# Fitting a nanobody to a partly greasy, partly acidic site on HigA

A site that sets acidic side chains right beside hydrophobic ones poses an awkward problem. A binder has to cover the greasy surface without stripping water from carboxylates and leaving them with no partner. This site also included the start of the target's chain, where bare backbone offered hydrogen bonds.

The target was a HigA family addiction module antidote protein from Pseudomonadota, and the binder was a nanobody of 118 residues. Every structure and every effect on binding described here was predicted by computation, not measured.

Target sequence: MMHNPPHPGELLRDEVIGALDLSVTEAASRLAMSRVALSRVLNGKAGISPDLAVRLEQAGASTARAWLAMQANYDLWCAMQHKQPPVRRLQDATDETGTADAYGHA

Starting nanobody: QVQLVESGGGLVQAGGSLRLSCAASGSDSRIGTYGWYRQAPGKQRDFLAVIYSAGRAYYADSVKGRFTISRDNAKNTAYLQMNSLKVEDTAVYYCAAKLSFFSEKEYWGQGTQVTVSS

Modelled complex:
């Protein structure tokens, strides 16, 4: 749906932490995580984990479901930007089966 | 309470351009996020574009390269510049806004009709 969606950590950096004028150190303290771990998320080097999403909700920053949905959308977009190996339909409509495994990945 | 009023819709020939405006009022705070959506008869509401408070803009694949979202924070207004319009762009266009990125409350305008004739 969205073309080239933002990494949700970059939105957290710009639209939450930056908008509240918090340092990364202070934000990490309030989220009960190391500054290094938070910094990786804010720079797009790590995704928003379910645990972080729950902490963000408890800290008053949106809902855990919203953060995880943004992460899933970003990950899906990234996966769609590269060619996948050939896959077969899981519902076989032909008499010829068994040329590849059920998932189409090797 | 935030109120959004869309304007700039109308009838335009295919290949033409329109600029939609979304004026926000009734807020003590600056609007954090603006979005544009559209709904054609019998279809679900479709996402078109979003612009965040830091100024980053993102687009649906269907309109990238033809539509541009922008904002003027001094006027509490967002814009959607629509170029190279096609008959399939005919819809009611809606503005949406959130006071901040982490706000759950989303405000919606009543919509403005855009009709593209061949």
């Amino acid at each position: 749906m969205m073309h080239n969606p933002p990494h949700p950590g970059e939105l957290l950096r710009d639209e939450v932490i930056g908008a509240l004028d918090l340092s990364v150190t202070e934000a990490a303290s309030r989220l009960a995580m190391s500054r290094v771990a938070l910094s990786r998320v804010l720079n797009g080097k790590a995704g928003i984990s379910p645990d972080l999403a729950v902490r963000l909700e408890q800290a008053g920053a949106s809902t855990a479901r919203a953060w995880l949905a943004m992460q899933a959308n970003y990950d899906l977009w990234c996966a769609m930007q590269h060619k996948q190996p050939p896959v077969r339909r899981l519902q076989d409509a032909t008499d010829e089966t068994g040329t590849a495994d059920a998932y189409g990945h090797a | 309470q935030v109120q959004l009023v869309e304007s700039g819709g109308g009838l335009v020939q295919a290949g033409g351009s329109l600029r939609l405006s979304c004026a926000a009022s009734g807020s003590d705070s600056r609007i954090g996020t603006y979005g544009w959506y559209r709904q054609a008869p019998g279809k679900q509401r479709d996402f078109l574009a979003v612009i965040y408070s830091a100024g980053r803009a993102y687009y649906a694949d269907s309109v990238k390269g033809r539509f541009t979202i922008s904002r003027d924070n001094a006027k509490n207004t967002a814009y959607l510049q629509m170029n190279s319009l096609k008959v399939e762009d005919t819809a009611v266009y809606y503005c949406a806004a959130k006071l901040s990125f982490f706000s759950e409350k989303e405000y919606w305008g009543q919509g403005t009709q855009v009709t593209v004739s061949s």

Numbering runs sequentially along each chain, with no antibody scheme applied. In the starting model, the binder's CDR2 met the target's acidic Glu10, Asp14 and Glu15, while CDR3 lay over nonpolar residues including Leu11, Val16, Leu20 and Trp67. The end of CDR2 and the nearby framework ran along target Met1 to Pro6. Each round mutated the best design so far, called the reference, and was compared with it.

## Round 1: Tyr52His

With Tyr52His in CDR2, the binder ranked lower. Tyr52 had rested against target Leu11 and Glu15, and the histidine variant could not be placed reliably. A smaller, more polar ring may have covered the leucine less well. The starting design remained the reference.

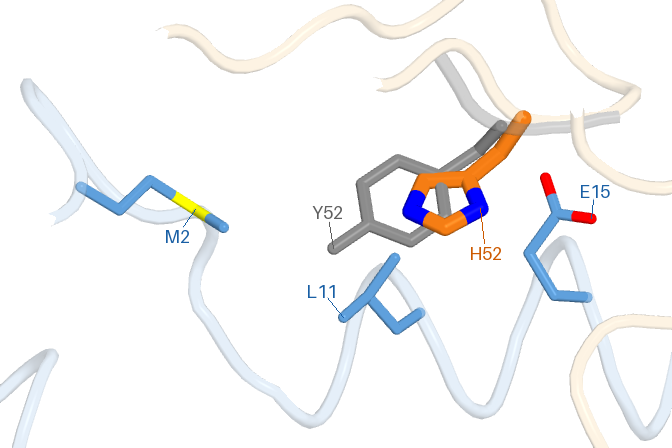
Tyr52His beside target Met2, Leu11 and Glu15, with the old side chain gray, the new one orange and target residues blue. These views use one predicted model apiece and draw its polar contacts as dashes; the description keeps to bonds found in a majority of the models.

## Round 2: Tyr59Gly

Tyr59Gly, at the end of CDR2, left the ranking essentially unchanged. Tyr59 had hydrogen-bonded to target His3 backbone to backbone, and glycine did the same. A main-chain bond needs no particular side chain, which probably explained the tolerance. The mutation was not kept.

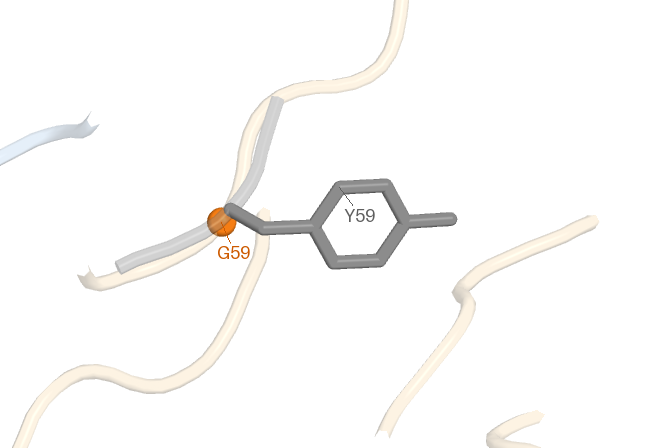
Tyr59Gly, with no target residue near enough to be drawn.

## Round 3: Tyr58Phe

The CDR2 mutation Tyr58Phe came out about level in the prediction and was not adopted. Phenylalanine still touched target Pro5 and Pro6 but lost Met2. Binder Phe47 also lost Met2, and the backbone bonds from binder Tyr59 and Asp61 to target His3 and Met1 disappeared. The contacts did not explain why these losses cost so little.

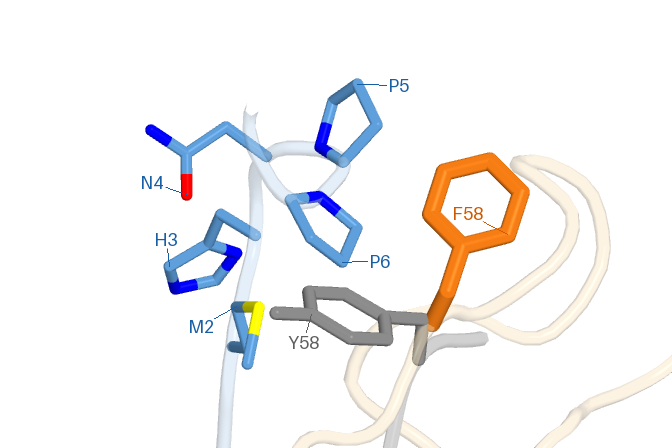
Tyr58Phe alongside target Met2 through Pro6.

## Round 4: Tyr52His and Phe101Trp

Pairing Tyr52His with Phe101Trp in CDR3 was predicted to diminish binding sharply. Phe101 had nestled among target Leu11, Glu15, Val16, Trp67 and Met70, and the double mutant had no dependable binding geometry. Since His52 alone had done less damage, the larger indole may have added crowding, though it was never tested separately.

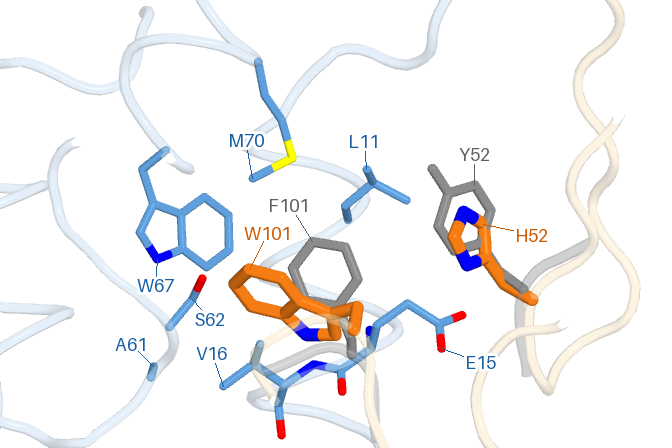
Tyr52His and Phe101Trp, laid onto the earlier pose, near target Leu11, Glu15, Val16, Trp67 and Met70.

## Round 5: Asp28Ser

Asp28Ser in CDR1 was expected neither to help nor to hurt. Neither residue made a lasting contact with the target, so the lost negative charge apparently lay too far away to matter. The reference stayed the same.

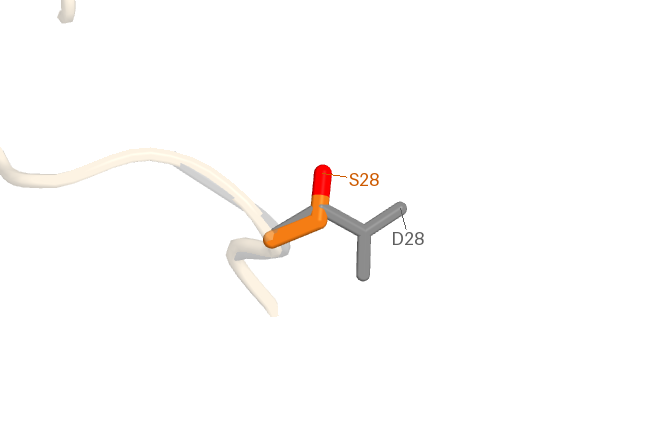
Asp28Ser, with the old binder laid onto the new pose and no target residue within drawing range.

## Round 6: Thr33Ser

Thr33Ser, also in CDR1, came out ahead in the prediction and became the reference. Neither threonine nor serine touched the target consistently. Elsewhere, binder Phe101 gained a backbone-to-backbone hydrogen bond with target Ser62 and lost contact with Met70. Removing a methyl group may have let CDR3 settle differently, but no direct contact accounted for the gain.

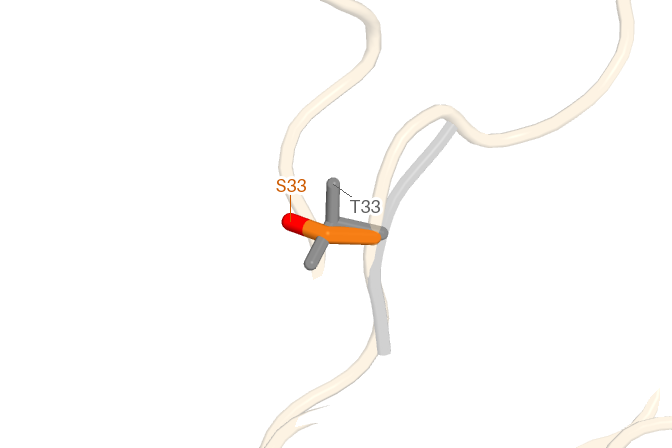
Thr33Ser, with no target residue close enough to appear.

## Round 7: Ser53Arg and Ser100Trp

Together, Ser53Arg in CDR2 and Ser100Trp in CDR3 were predicted to boost binding, and both were carried forward. Arg53 kept the backbone hydrogen bond to target Glu15, gave up serine's side-chain bond to it, and reached Ala19. Ser100 had made no stable contact, whereas Trp100 lay across target Ala19 and Leu20. Binder Phe101 regained Met70 and lost its bond to Ser62, which binder Phe102 now touched.

Covering more nonpolar surface was a plausible source of the gain, but this round could not divide the credit between the mutations.

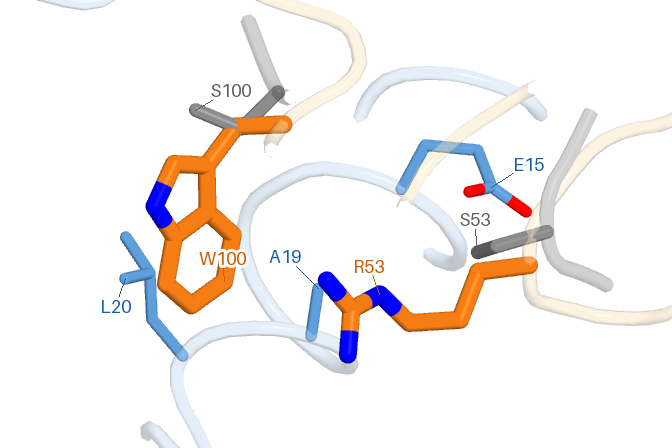
Ser53Arg and Ser100Trp near target Glu15, Ala19 and Leu20.

## Round 8: Arg53His

Arg53His ranked worse than the new reference. The backbone bond to target Glu15 survived, but the contact with Ala19 went. The likely problem was that the imidazole offered no interaction of its own in exchange, so Arg53 stayed.

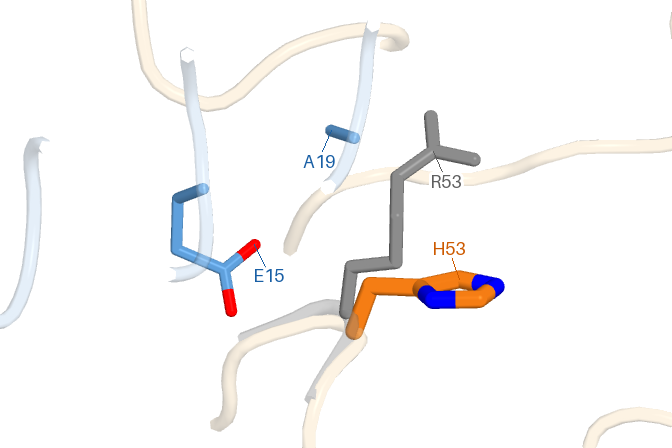
Arg53His next to target Glu15 and Ala19.

## Round 9: Arg53Phe and Arg56Asn

The CDR2 pair Arg53Phe and Arg56Asn came out far behind in the prediction. Phe53 held the backbone bond to target Glu15 but missed Ala19. Arg56 had formed salt bridges with target Glu10 and Asp14, despite the like charge of target Arg13 nearby, and asparagine managed only a hydrogen bond to Asp14. Binder Phe102 also lost Leu20 and Ala61, and binder Asp61 lost its backbone bond to Met1.

Removing positive charge opposite an acidic helix could well have been costly, although neither mutation was tried alone.

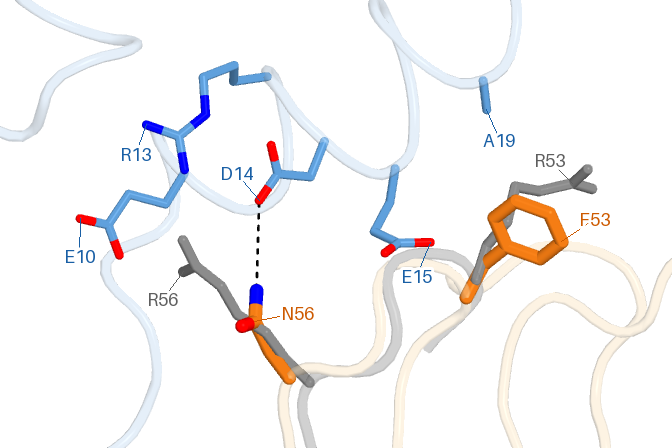
Arg53Phe and Arg56Asn facing target Glu10, Arg13, Asp14, Glu15 and Ala19.

## Round 10: Trp100Leu

Trp100Leu was expected to hurt binding and was dropped. Where the indole had spanned target Ala19 and Leu20, leucine only grazed Ala19. Being hydrophobic was apparently insufficient here without the breadth to cover both residues.

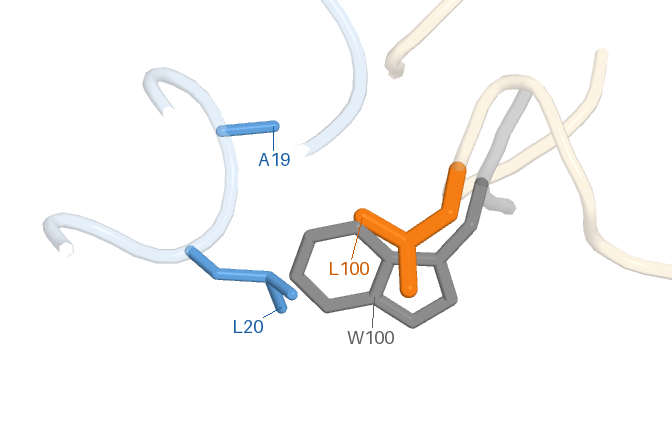
Trp100Leu beside target Ala19 and Leu20.

## Round 11: Tyr58Val

Tyr58Val ranked higher and took over as the reference. Valine touched target Met2 and Pro6, just as tyrosine had in the preceding reference, and binder Arg56 gained a contact with Pro6. A compact, branched side chain may have preserved the nonpolar fit while making room for its neighbor. That would be consistent with the still bulky phenylalanine having brought no gain.

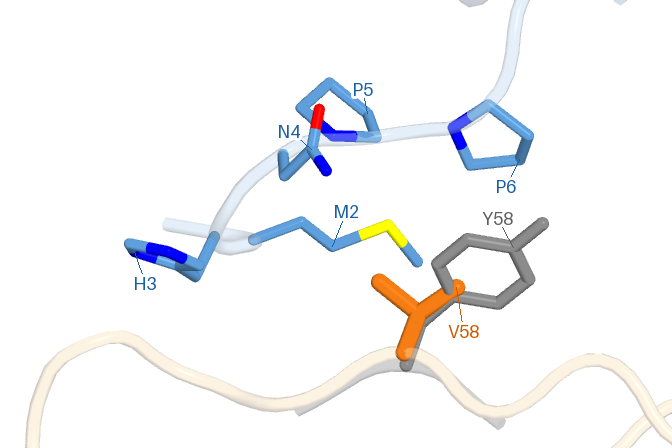
Tyr58Val alongside target Met2, His3, Asn4, Pro5 and Pro6.

## Round 12: Tyr59Gln and Phe101Glu

With Tyr59Gln and Phe101Glu, the design ranked far lower. No trustworthy complex emerged, so neither the backbone bond from position 59 to target His3 nor the contacts of position 101 could be followed. Position 59 had already tolerated glycine, making Glu101 the stronger suspect. It would have put a carboxylate into a largely hydrophobic pocket, next to target Glu15.

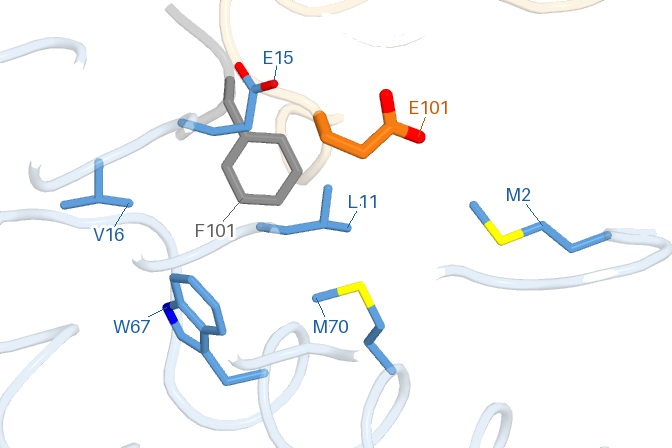
Phe101Glu with target Leu11, Glu15, Val16, Trp67 and Met70.

## Round 13: Arg53Lys and Trp100Leu

Combining Arg53Lys with Trp100Leu was predicted to diminish binding. Lys53 retained the backbone bond to target Glu15, and Leu100 touched Leu20, but neither reached Ala19. Leucine had already fallen behind on its own, so this result could not show whether lysine added a penalty.

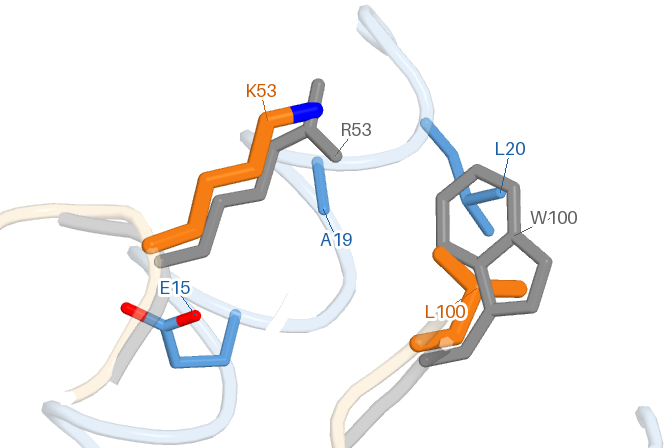
Arg53Lys and Trp100Leu near target Glu15, Ala19 and Leu20.

## Round 14: Phe101Tyr and Phe102His

The CDR3 mutations Phe101Tyr and Phe102His were expected to hurt badly. Phe102 had lain against target Val16, Leu20, Ala61 and Ser62, next to the pocket holding Phe101, and the variant's placement was too uncertain to read. Both mutations added polar atoms, which are costly to bury without partners. Either or both could have been responsible.

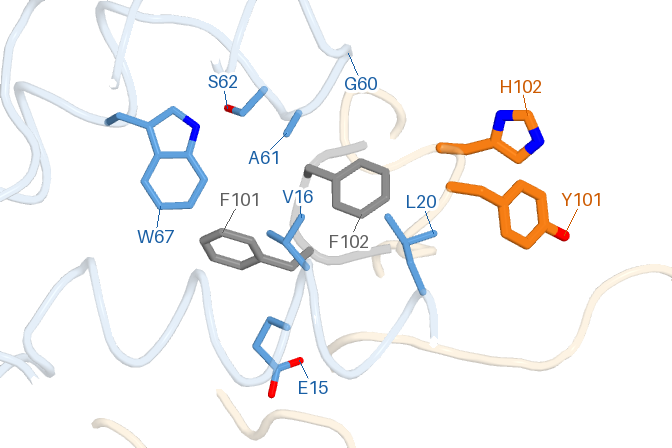
Phe101Tyr and Phe102His, laid onto the earlier pose, near target Glu15, Val16, Leu20, Ala61, Ser62 and Trp67.

## Round 15: Tyr52Arg and Phe102Asn

Tyr52Arg with Phe102Asn ranked far worse. Arg52 still touched target Glu15 but lost Leu11, and made no salt bridge. Asn102 left Val16, Leu20 and Ala61, instead hydrogen-bonding to Ser62 and touching Met70.

The whole binder shifted, bringing its Arg30 to target Ala19 and Leu20 and its Trp100 to Val16. Binder Phe47, Ala54 and Arg56 lost contact with Met2, Asp14 and Pro6, respectively. The new contacts apparently could not make up for the missing aromatic rings.

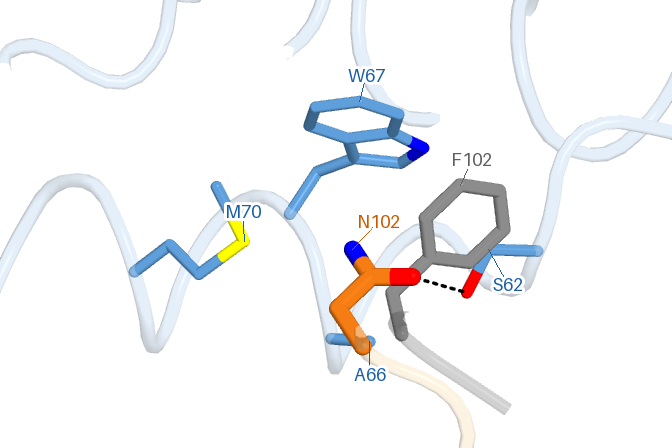
Phe102Asn, with the old binder laid onto the new pose, near target Ser62, Ala66, Trp67 and Met70.

## Round 16: Tyr52Asp

Tyr52Asp fell far behind the reference in the prediction, and no credible docking was found. Aspartate would have offered little cover for target Leu11 while setting a negative charge near Glu15, both plausible liabilities.

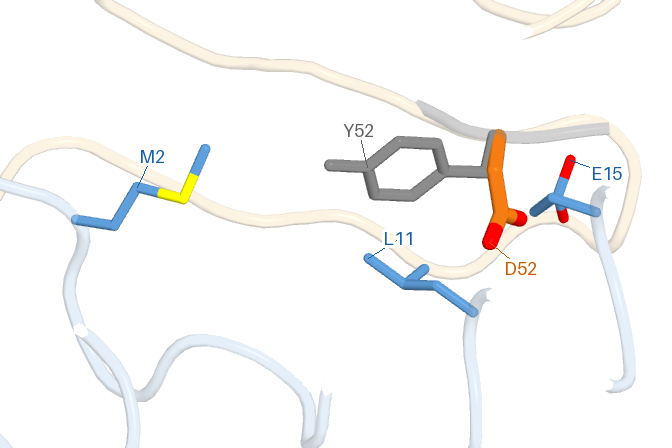
Tyr52Asp, laid onto the earlier pose, with target Met2, Leu11 and Glu15.

## Round 17: Tyr52Val

A large drop in binding was predicted for Tyr52Val. This variant also lacked a reliable pose. Valine brought no charge, so the result suggested a need for size and shape, with a short side chain unable to bridge target Leu11 and Glu15.

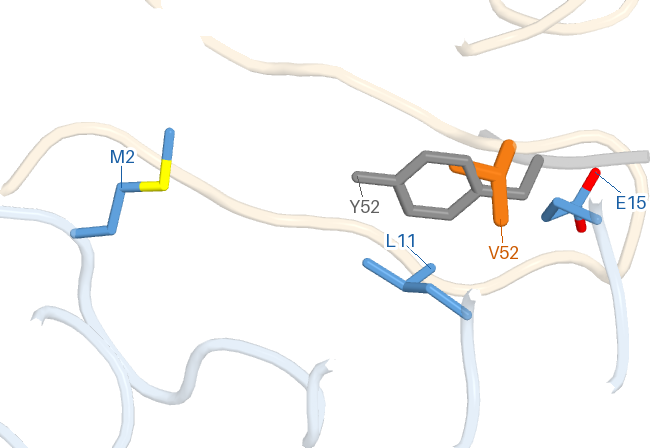
Tyr52Val near target Met2, Leu11 and Glu15.

## Round 18: Arg53Ser

Reverting with Arg53Ser made no appreciable difference to the ranking, and Arg53 was retained. Serine lost target Ala19 but restored its side-chain hydrogen bond to Glu15, alongside the backbone bond. The interactions seemed to be a fair trade, whereas histidine had supplied neither. The tie also pointed to Trp100 as the main source of the gain in round 7.

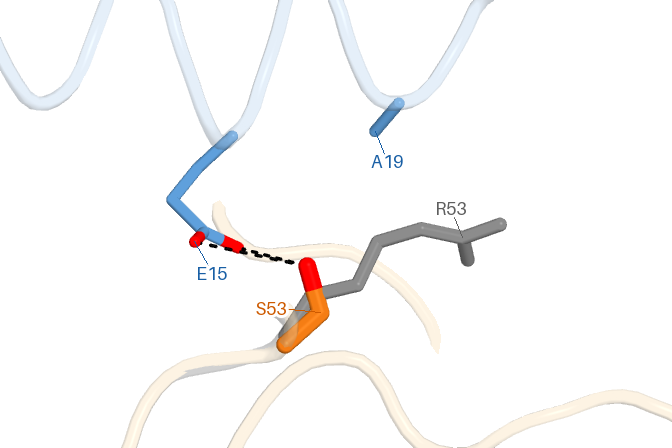
Arg53Ser beside target Glu15 and Ala19.

## Round 19: Tyr52Met

Tyr52Met ranked much lower than the reference. Methionine did reach target Leu11 and Glu15, but CDR3 rearranged. Binder Trp100 lost Ala19, and Phe101 lost Val16 and Trp67. Binder Phe102 picked up Trp67 and Met70, and Arg53 gained a hydrogen bond to the Asp14 backbone. Touching the same residues was evidently insufficient, perhaps because tyrosine's rigid ring also helped seat CDR3.

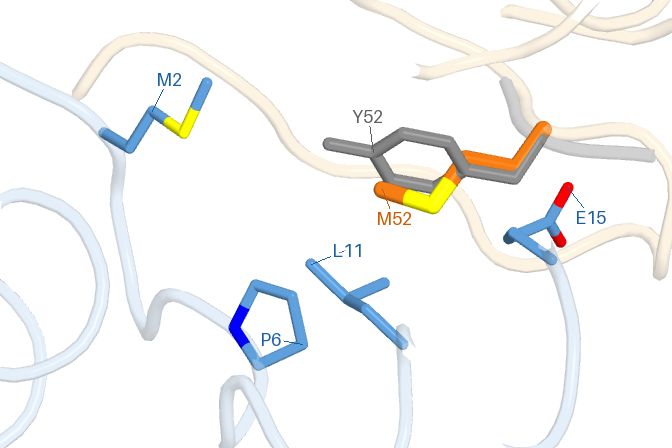
Tyr52Met with target Met2, Pro6, Leu11 and Glu15.

## The final design and what this target wants

The best design was the reference from round 11, carrying Thr33Ser, Ser53Arg, Tyr58Val and Ser100Trp. It ranked far higher than the starting nanobody, and its interface was predicted with confidence.

Final nanobody: QVQLVESGGGLVQAGGSLRLSCAASGSDSRIGSYGWYRQAPGKQRDFLAVIYRAGRAVYADSVKGRFTISRDNAKNTAYLQMNSLKVEDTAVYYCAAKLWFFSEKEYWGQGTQVTVSS

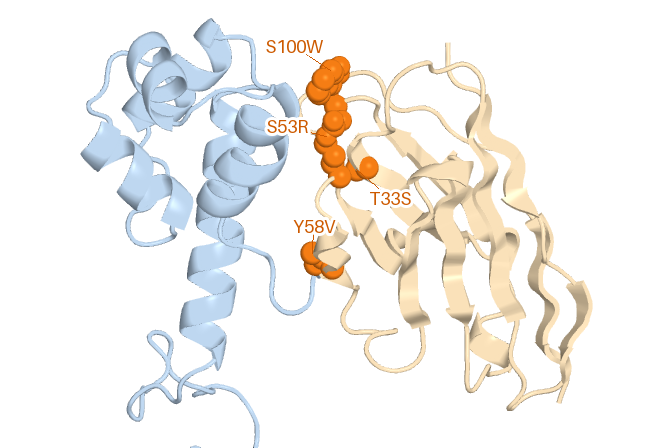
The final complex, with the target pale blue, the binder pale orange and side chains that differ from the start as orange spheres.

The predictions favored an aromatic core. Binder Tyr52 covered target Leu11 and Glu15, and every replacement tried fared worse. Phe101 filled the pocket by target Val16, Trp67 and Met70, with Phe102 beside it on Val16, Leu20 and Ala61, although both were only ever changed in double mutants. At position 100, broad tryptophan was preferred for spanning Ala19 and Leu20.

Around that core, the predictions favored compact valine at 58 against target Met2 and Pro6, and serine at 33 for reasons that stayed unclear. Position 53 accepted arginine or serine, each adding a side-chain interaction to the backbone bond with Glu15. Arg56 opposite target Glu10 looked worth keeping, on the evidence of one double mutant. Position 59 worked through its backbone, and position 28 seemed to matter little.

The changes to avoid, by these predictions, were smaller, flexible or charged residues at 52, added polarity at 101 and 102, histidine at 53 and leucine in place of Trp100.